Refining a minibinder against L-xylulose/3-keto-L-gulonate kinase

The target was L-xylulose/3-keto-L-gulonate kinase, a bacterial sugar kinase, and the sequence used may represent just one domain.

Target sequence: MVSTALCAGIEDEFTLNAVMGTWAVTSGITRGLRDGEAHPYVYGRYVNDGEFIVHEASPTSSGNLEWFTAQWGEISFDEINQAVASLPKAGGDLFFLPFLYGSNAGLEMTSGFYGMQAIHTRAHLLQAIYEGVVFSHMTHLNRMRERFTDVHTLRVTGGPAHSDVWMQMLADVSGLRIELPQVEETGCFGAALAARVGTGVYRDFSEAQRDYSTRCAPCCRI

Starting 65-residue minibinder: MDERQYAYLVSFFRRHARALRVFSRTPENRAAYYRVKALVARGSMTDDEFRFMMEFIERIMAGSR

A model of the two together, with the target as the first chain:
């Protein structure tokens, strides 16, 4: 978690990090612990003195897509994205519950499609999966936005970050500007930055982050 | 929300699919569409969220004439 947040370049309370991998993870960086929260958050120490990482997570992310593609045979990620992009952005009438691996709502929750009809194609099913995963991330994101009230940007990593149609959907659903870090292996890169600070190559993590810039790739609806 | 209410809300998206596609062509309307769909998918909502959803449903039904 710390390594991926560090690689995404998160330095303030206006930007959150989302990892869309096997787990749905949302994290933010703050300098203040808060007392008296009705629903306390999980805090950890971040990399600089006085910094804390806050996160939300559940097993309801892109692993659901991977399971389905393994069952359906050979379909590439590019083919999936083309299929979803061929449909209108909204107005779909299928629902997918991304609970193949459980949920934080309960271990007895199961997955499924609701509203299936014979007119629905594989593209419609894939779109519903994409939406269901995004809605699951929104649960964590909305919980984090109660703490980080001035957030305008979400930096996204993981396999889904390489899908323009999925990231545009996330932008549409969240209302946030979506930024995609330049670094391909963000977990490994974050660990490398931490090692370089620990060995004295950089004075602190702020210097390390400034030396390794991130590219913004907006998926916004403006 | 009980099973009848859930089934009604899920079926709303089917019954009004064309109107929802037209409504959702702008970014602002698409955001509202997705917010309501996410609430239905979640299956629970606060009083404020429910009011937002009901206002959304009214807008779609009024625009479907």
């Amino acid at each position: 978690m710390v390594s991926t947040a560090l690689c995404a370049g998160i330095e303030d309370e206006f930007t959150l990090n989302a990892v869309m991998g096997t787990w749905a993870v949302t994290s933010g960086i703050t300098r203040g612990l808060r007392d008296g929260e009705a629903h306390p958050y999980v805090y950890g120490r971040y990399v600089n003195d006085g910094e804390f990482i806050v996160h939300e997570a559940s097993p309801t992310s892109s692993g659901n897509l991977e399971w389905f593609t393994a069952q359906w045979g050979e379909i590439s990620f590019d083919e999936i994205n083309q299929a979803v992009a061929s449909l209108p952005k909204a107005g779909g009438d299928l629902f997918f519950l991304p609970f193949l691996y459980g949920s934080n709502a309960g271990l007895e929750m199961t997955s499924g499609f609701y509203g299936m009809q014979a007119i629905h194609t594989r593209a419609h099913l894939l779109q519903a999966i994409y939406e269901g995963v995004v809605f699951s991330h929104m649960t964590h994101l909305n919980r984090m936005r109660e703490r980080f009230t001035d957030v305008h940007t979400l930096r996204v990593t993981g396999g889904p970050a390489h899908s323009d149609v999925w990231m545009q959907m996330l932008a549409d659903v969240s209302g946030l500007r979506i930024e995609l870090p330049q670094v391909e292996e963000t977990g490994c890169f974050g660990a490398a930055l931490a090692a370089r600070v620990g060995t004295g190559v950089y004075r602190d993590f702020s210097e390390a982050q400034r030396d390794y810039s991130t590219r913004c790739a907006p998926c916004c609806r403006i | 929300m009980d099973e009848r209410q859930y089934a009604y809300l899920v079926s709303f998206f089917r019954r009004h699919a064309r109107a929802l596609r037209v409504f959702s062509r702008t970014p602002e309307n698409r955001a509202a569409y997705y917010r309501v769909k996410a609430l239905v998918a979640r299956g629970s909502m606060t009083d404020d969220e429910f009011r937002f959803m009901m206002e959304f449903i009214e807008r779609i039904m009024a625009g479907s004439r």

The site on the target comprised a loop from P88 to L94, strand residues including F95, L97 and Y114, and helical residues including E131, F135 and D172. It offered backbone groups for hydrogen bonding, nonpolar side chains and acidic ones, and the binder met them with its first two helices. All structures and outcomes here were computed rather than measured, so real binding may differ. Each trial made one or more replacements in the incumbent, the best design up to that point.

Trial 1 made Y6F in the binder's first helix, where the tyrosine had rested against target Y114. Placed in the starting design, the replacement shifted predicted binding favorably, and the variant became the incumbent. F6 kept the contact with Y114, while binder A17 gained one with target D93 and binder A41 loosened from target F95. The ring apparently sufficed here, although the contacts did not show why removing the hydroxyl helped.

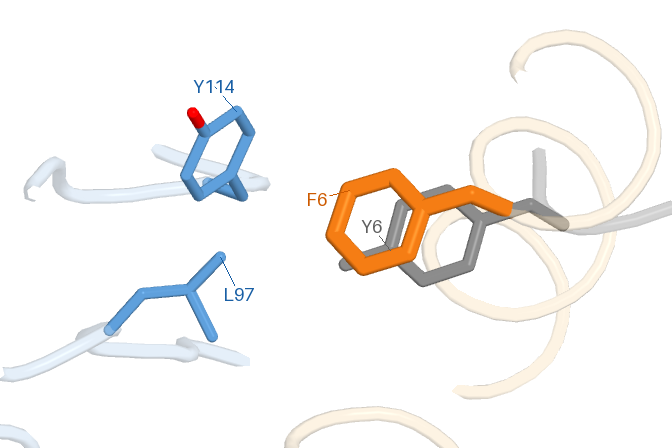
Y6F beside target L97 and Y114, with the old side chain gray, the new one orange and target residues blue. In every panel, a dashed line is a polar contact in that particular model; the text counts only contacts that most of the models share.

Trial 2 made G63A in the third helix, where the glycine had no consistent contact with the target. The binder was predicted to bind about as before, and the incumbent stayed. Alanine found no lasting partner either, which probably explained why the extra methyl group mattered so little.

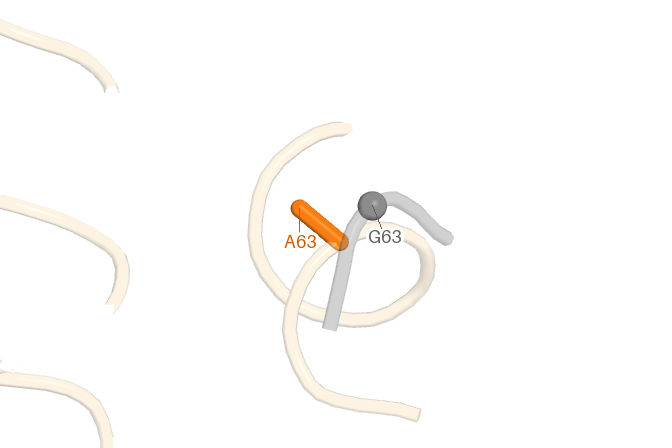
G63A, with no target residue near enough to be drawn.

Trial 3 made Y33F in the second helix. The tyrosine had lain against target A90 and G91 and hydrogen-bonded to the backbone of G91 and G92. Carrying Y33F, the design was predicted to be a far weaker binder than the incumbent. F33 retained only the A90 contact, and losses elsewhere included the hydrogen bond from binder K37 to the backbone of target L94. This hydroxyl, unlike the one at position 6, seemed to fasten the binder to the loop.

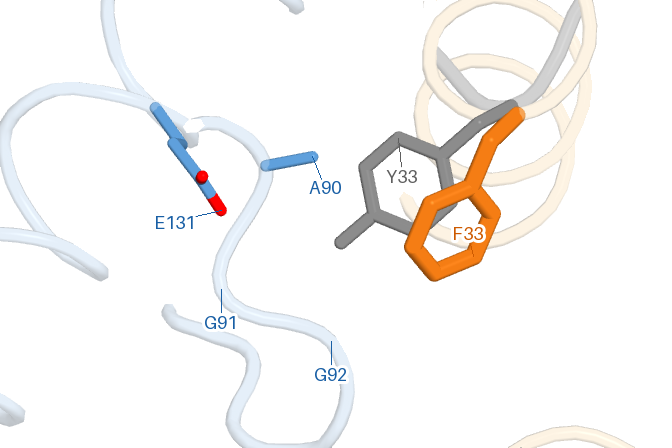
Y33F beside target A90, G91, G92 and E131.

Trial 4 made Y33R, exchanging the same loop-bound tyrosine for a flexible, charged hydrogen-bond donor. In the incumbent, it caused a large unfavorable shift in modelled binding. R33 touched target A90 and bonded to the backbone of A90 and G91, but not G92. Hydrogen bonding alone was apparently insufficient: the loop seemed to prefer a hydroxyl held in place by a rigid ring.

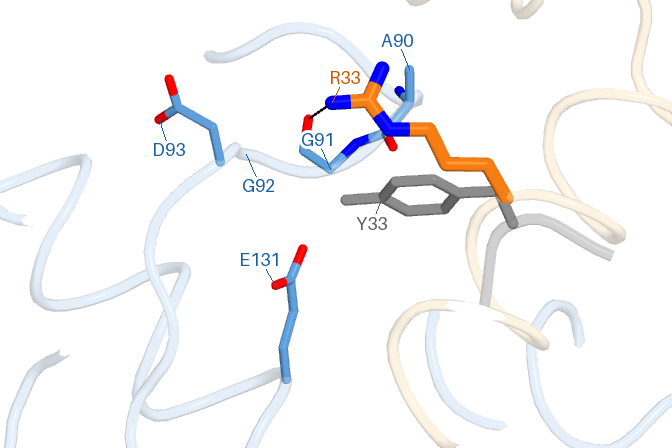
Y33R beside target A90, G91, G92, D93 and E131.

Trial 5 made R14A+S44D. In the first helix, R14 had touched target Q117, while S44, in a binder loop, had no regular partner. The binder was now expected to bind far less readily. It could not be placed reliably on the target, so no new contacts could explain the result. Losing the long arginine may have mattered, but neither replacement was tested alone.

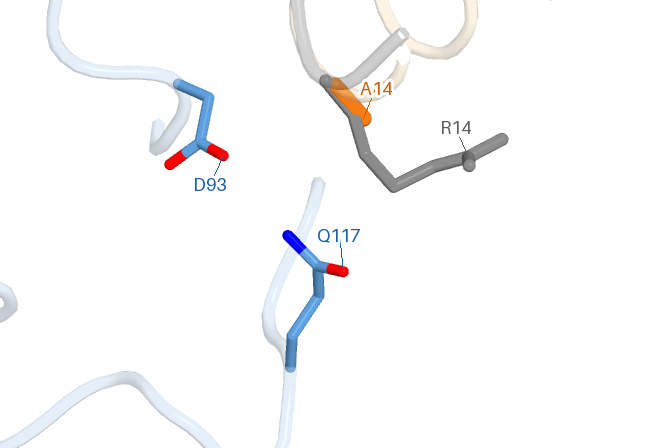
R14A near target D93 and Q117, with the variant laid onto the incumbent's pose.

Trial 6 made L20I+K37R. L20, in the first helix, had grazed target G91. K37, in the second, had hydrogen-bonded to the backbone of target G92 and L94, lain against F95 and F135, and formed a salt bridge with E131. With both replacements, the design was computed to be a weaker binder than the incumbent. I20 settled against G91 and R37 kept all the lysine's interactions, while a few neighboring contacts came and went. The bulkier arginine may have disturbed the fit, but the contacts gave no clear explanation, and either replacement could have been responsible.

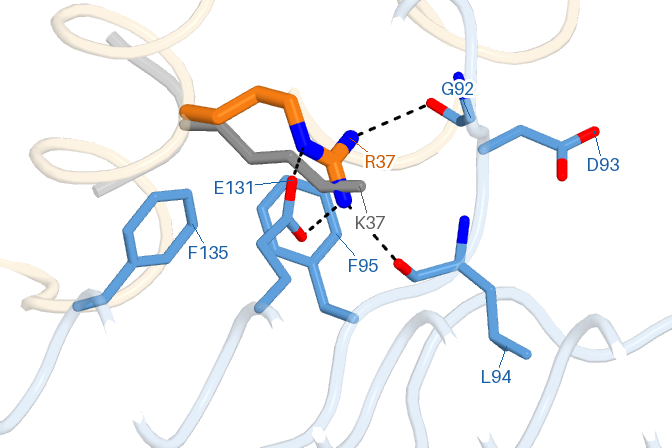
K37R among target G92, L94, F95, E131 and F135.

Trial 7 made K37Q, putting a shorter, neutral side chain where lysine had linked the target's loop, two phenylalanines and E131. The replacement shifted predicted binding very unfavorably. Q37 held no consistent contact, and the binder sat differently on the target. The lysine's charge and reach probably helped set the binder's position.

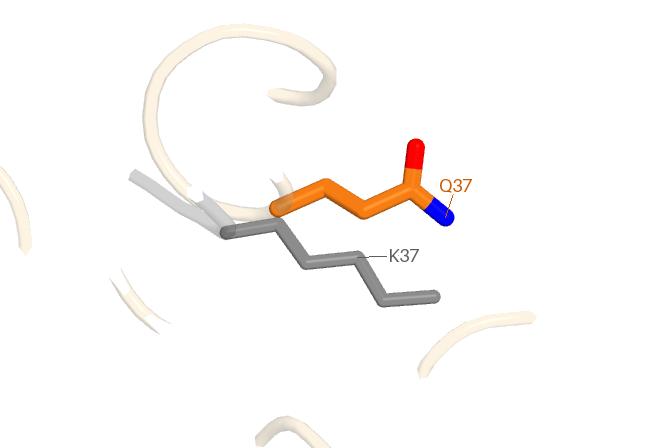
K37Q, with the incumbent laid onto the variant's pose and no target residue near enough to be drawn.

Trial 8 made R21M+Y33R. R21, in the first helix, had touched target G91, in the loop whose backbone Y33 held. So altered, the binder was predicted to bind much less readily, and no dependable arrangement of the complex emerged. Y33R had been damaging alone and could have accounted for this, leaving the effect of R21M unknown.

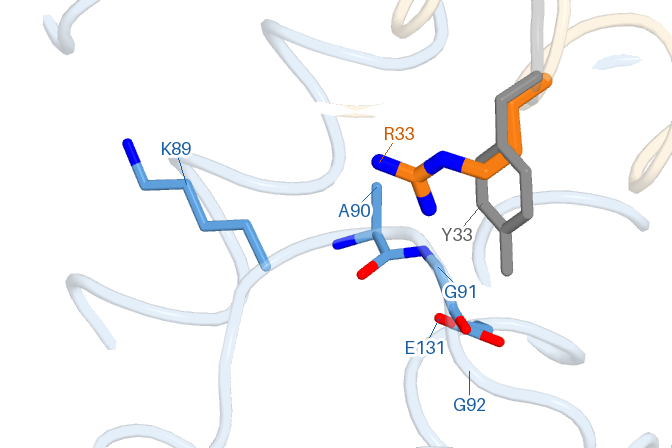
Y33R near target K89, A90, G91 and G92, with the variant laid onto the incumbent's pose.

Trial 9 made F13L+A38G. F13, in the first helix, had pressed against target D93 and F95, and A38, in the second, against target F135. Carrying the pair, the design was expected to be a far weaker binder than the incumbent. Its placement was uncertain. Both replacements removed nonpolar surface, and glycine tends to destabilize helices, so either might have contributed.

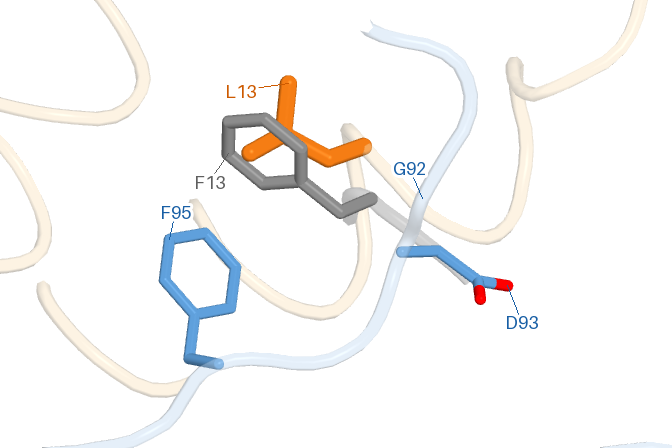
F13L beside target G92, D93 and F95.

Trial 10 made A41V+S44D. A41, in the second helix, had only brushed target F95, L97, F99 and F135, and loop residue S44 had no lasting contact. Together the replacements shifted modelled binding favorably, and both joined Y6F in the new incumbent. V41 fitted against target L97 and F135, D44 just reached target A105, and binder K37 added close contact with its salt-bridge partner E131. Valine plausibly filled a nonpolar space that alanine had left open, though this trial alone could not divide the credit.

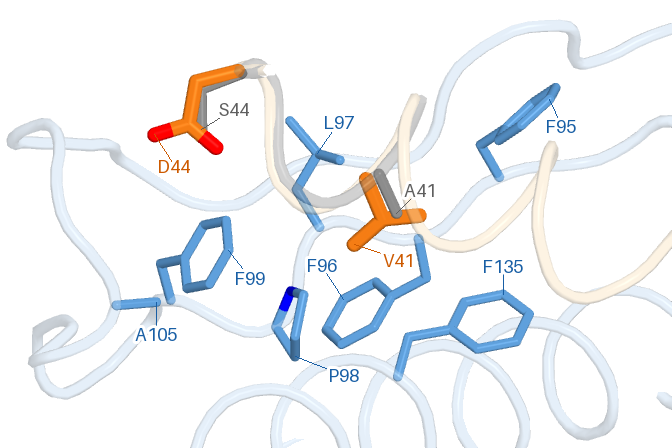
A41V+S44D with target F95, L97, F99, A105 and F135.

Trial 11 made R30Y+V41F, both in the second helix. R30 had formed a salt bridge with target D172 and touched A90 and the similarly charged K89, while V41 had met target L97 and F135. The binder was now computed to bind far less readily. Y30 traded the salt bridge for a hydrogen bond, and F41 reached additional target residues, F96, P98, G132 and S136. Meanwhile, binder F13 and A17 lost target D93, and binder S24 lost target A90. The missing salt bridge, a large ring displacing the first helix, or both could have outweighed the gains.

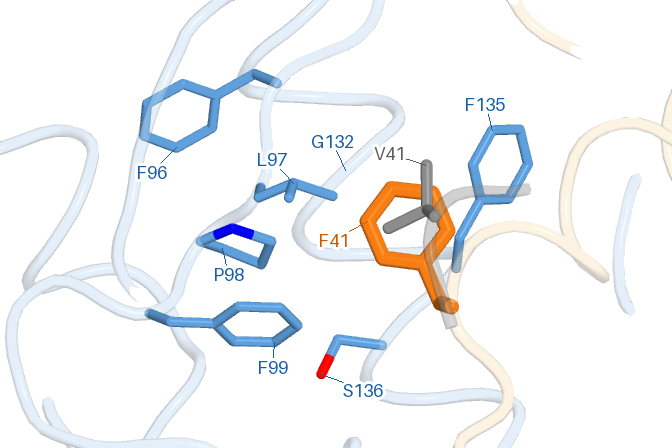
V41F among target F96, L97, P98, G132, F135 and S136.

Trial 12 made K37L, replacing the lysine that had bonded to the target's loop and E131 while lying along F95 and F135. With leucine, the design was predicted to be a much weaker binder than the incumbent, and it had no trustworthy position on the target. Leucine offered nonpolar surface but no side-chain hydrogen bonds or charge, suggesting again that the lysine's tip mattered.

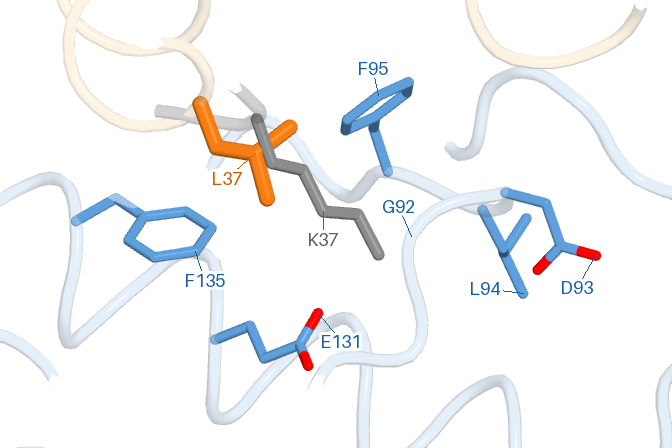
K37L among target G92, L94, F95, E131 and F135.

Trial 13 made V41E, where valine had sat against target L97 and F135. Introduced into the incumbent, it moved predicted binding sharply in the unfavorable direction. E41 touched both residues and target G132, while binder K37 kept its salt bridge but fitted less closely against target E131. The likely cost was placing a negative charge in nonpolar surroundings near another acid.

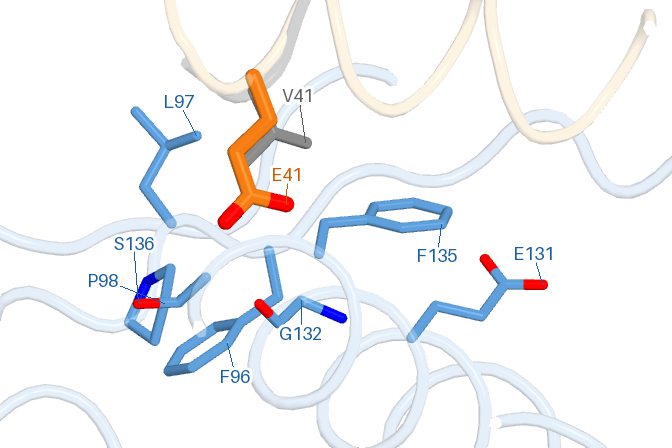
V41E beside target L97, E131, G132 and F135.

Trial 14 made V41A, trimming the side chain that met target L97 and F135 while leaving binder D44 in place. The binder was expected to bind less readily. A41 merely skimmed target F95, L97 and F135. This reversal isolated the valine's contribution and supported the idea that its fuller packing had helped in trial 10.

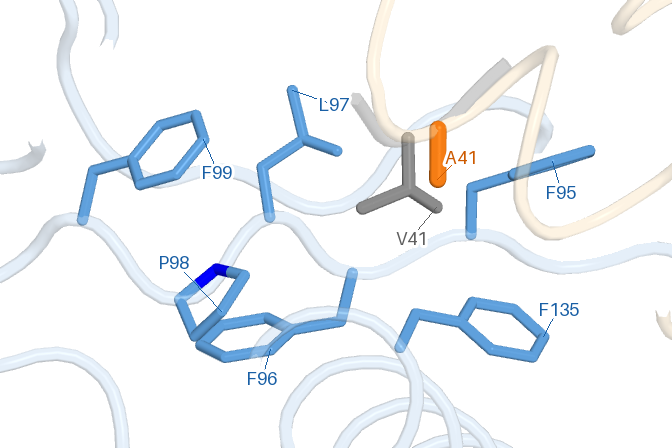
V41A beside target F95, L97, F99 and F135.

Trial 15 made R21N+V41F. R21 had lightly touched target P88, A90 and G91, and V41 had rested on target L97 and F135. Carrying both, the design was predicted to be a weaker binder than the incumbent. N21 met P88 and hydrogen-bonded to the A90 backbone, and F41 spread across target F95, L97, P98, G132, F135 and S136, but binder V10 lost target Y114. Both variants containing F41 thus gave up some first-helix contact, hinting that the ring was too large, although it was never tested alone.

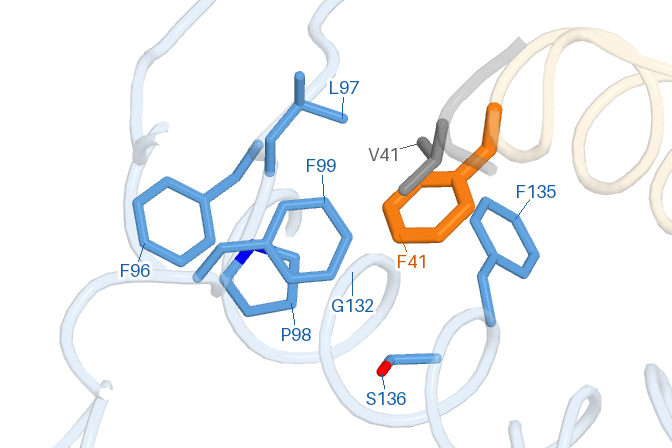
V41F among target L97, P98, G132, F135 and S136.

The best design overall was Y6F+A41V+S44D. It was predicted to bind far better than the starting design, and its interface was modelled with confidence.

Final sequence: MDERQFAYLVSFFRRHARALRVFSRTPENRAAYYRVKALVVRGDMTDDEFRFMMEFIERIMAGSR

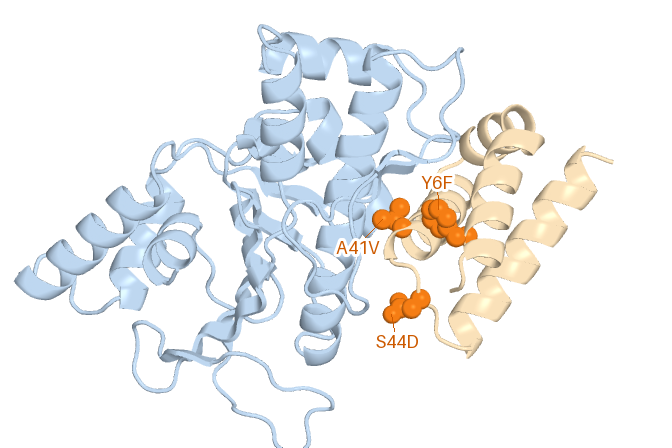
The final complex, with the target pale blue, the binder pale orange and side chains that differ from the start as orange spheres.

For this target, the predictions favored two polar anchors on the binder's second helix: tyrosine at 33 to hold the target's loop backbone, and lysine at 37 to join that backbone to target E131. They also favored a medium-sized nonpolar side chain at 41, with valine meeting target L97 and F135, and phenylalanine over tyrosine at 6, beside target Y114. Other contacts were retained without being tested individually: binder V10, F13 and V40 on target F95, binder Y34 and A38 on target F135, binder R14 on target Q117, and the salt bridge from binder R30 to target D172. Binder D44 was carried along with no established benefit of its own.

The predictions argued against removing the hydroxyl or ring at binder position 33, putting a shorter, neutral residue at 37, and using an acid or alanine at 41. Less certainly, they disfavored a large aromatic residue at 41, where touching more of the target did not bring a better design.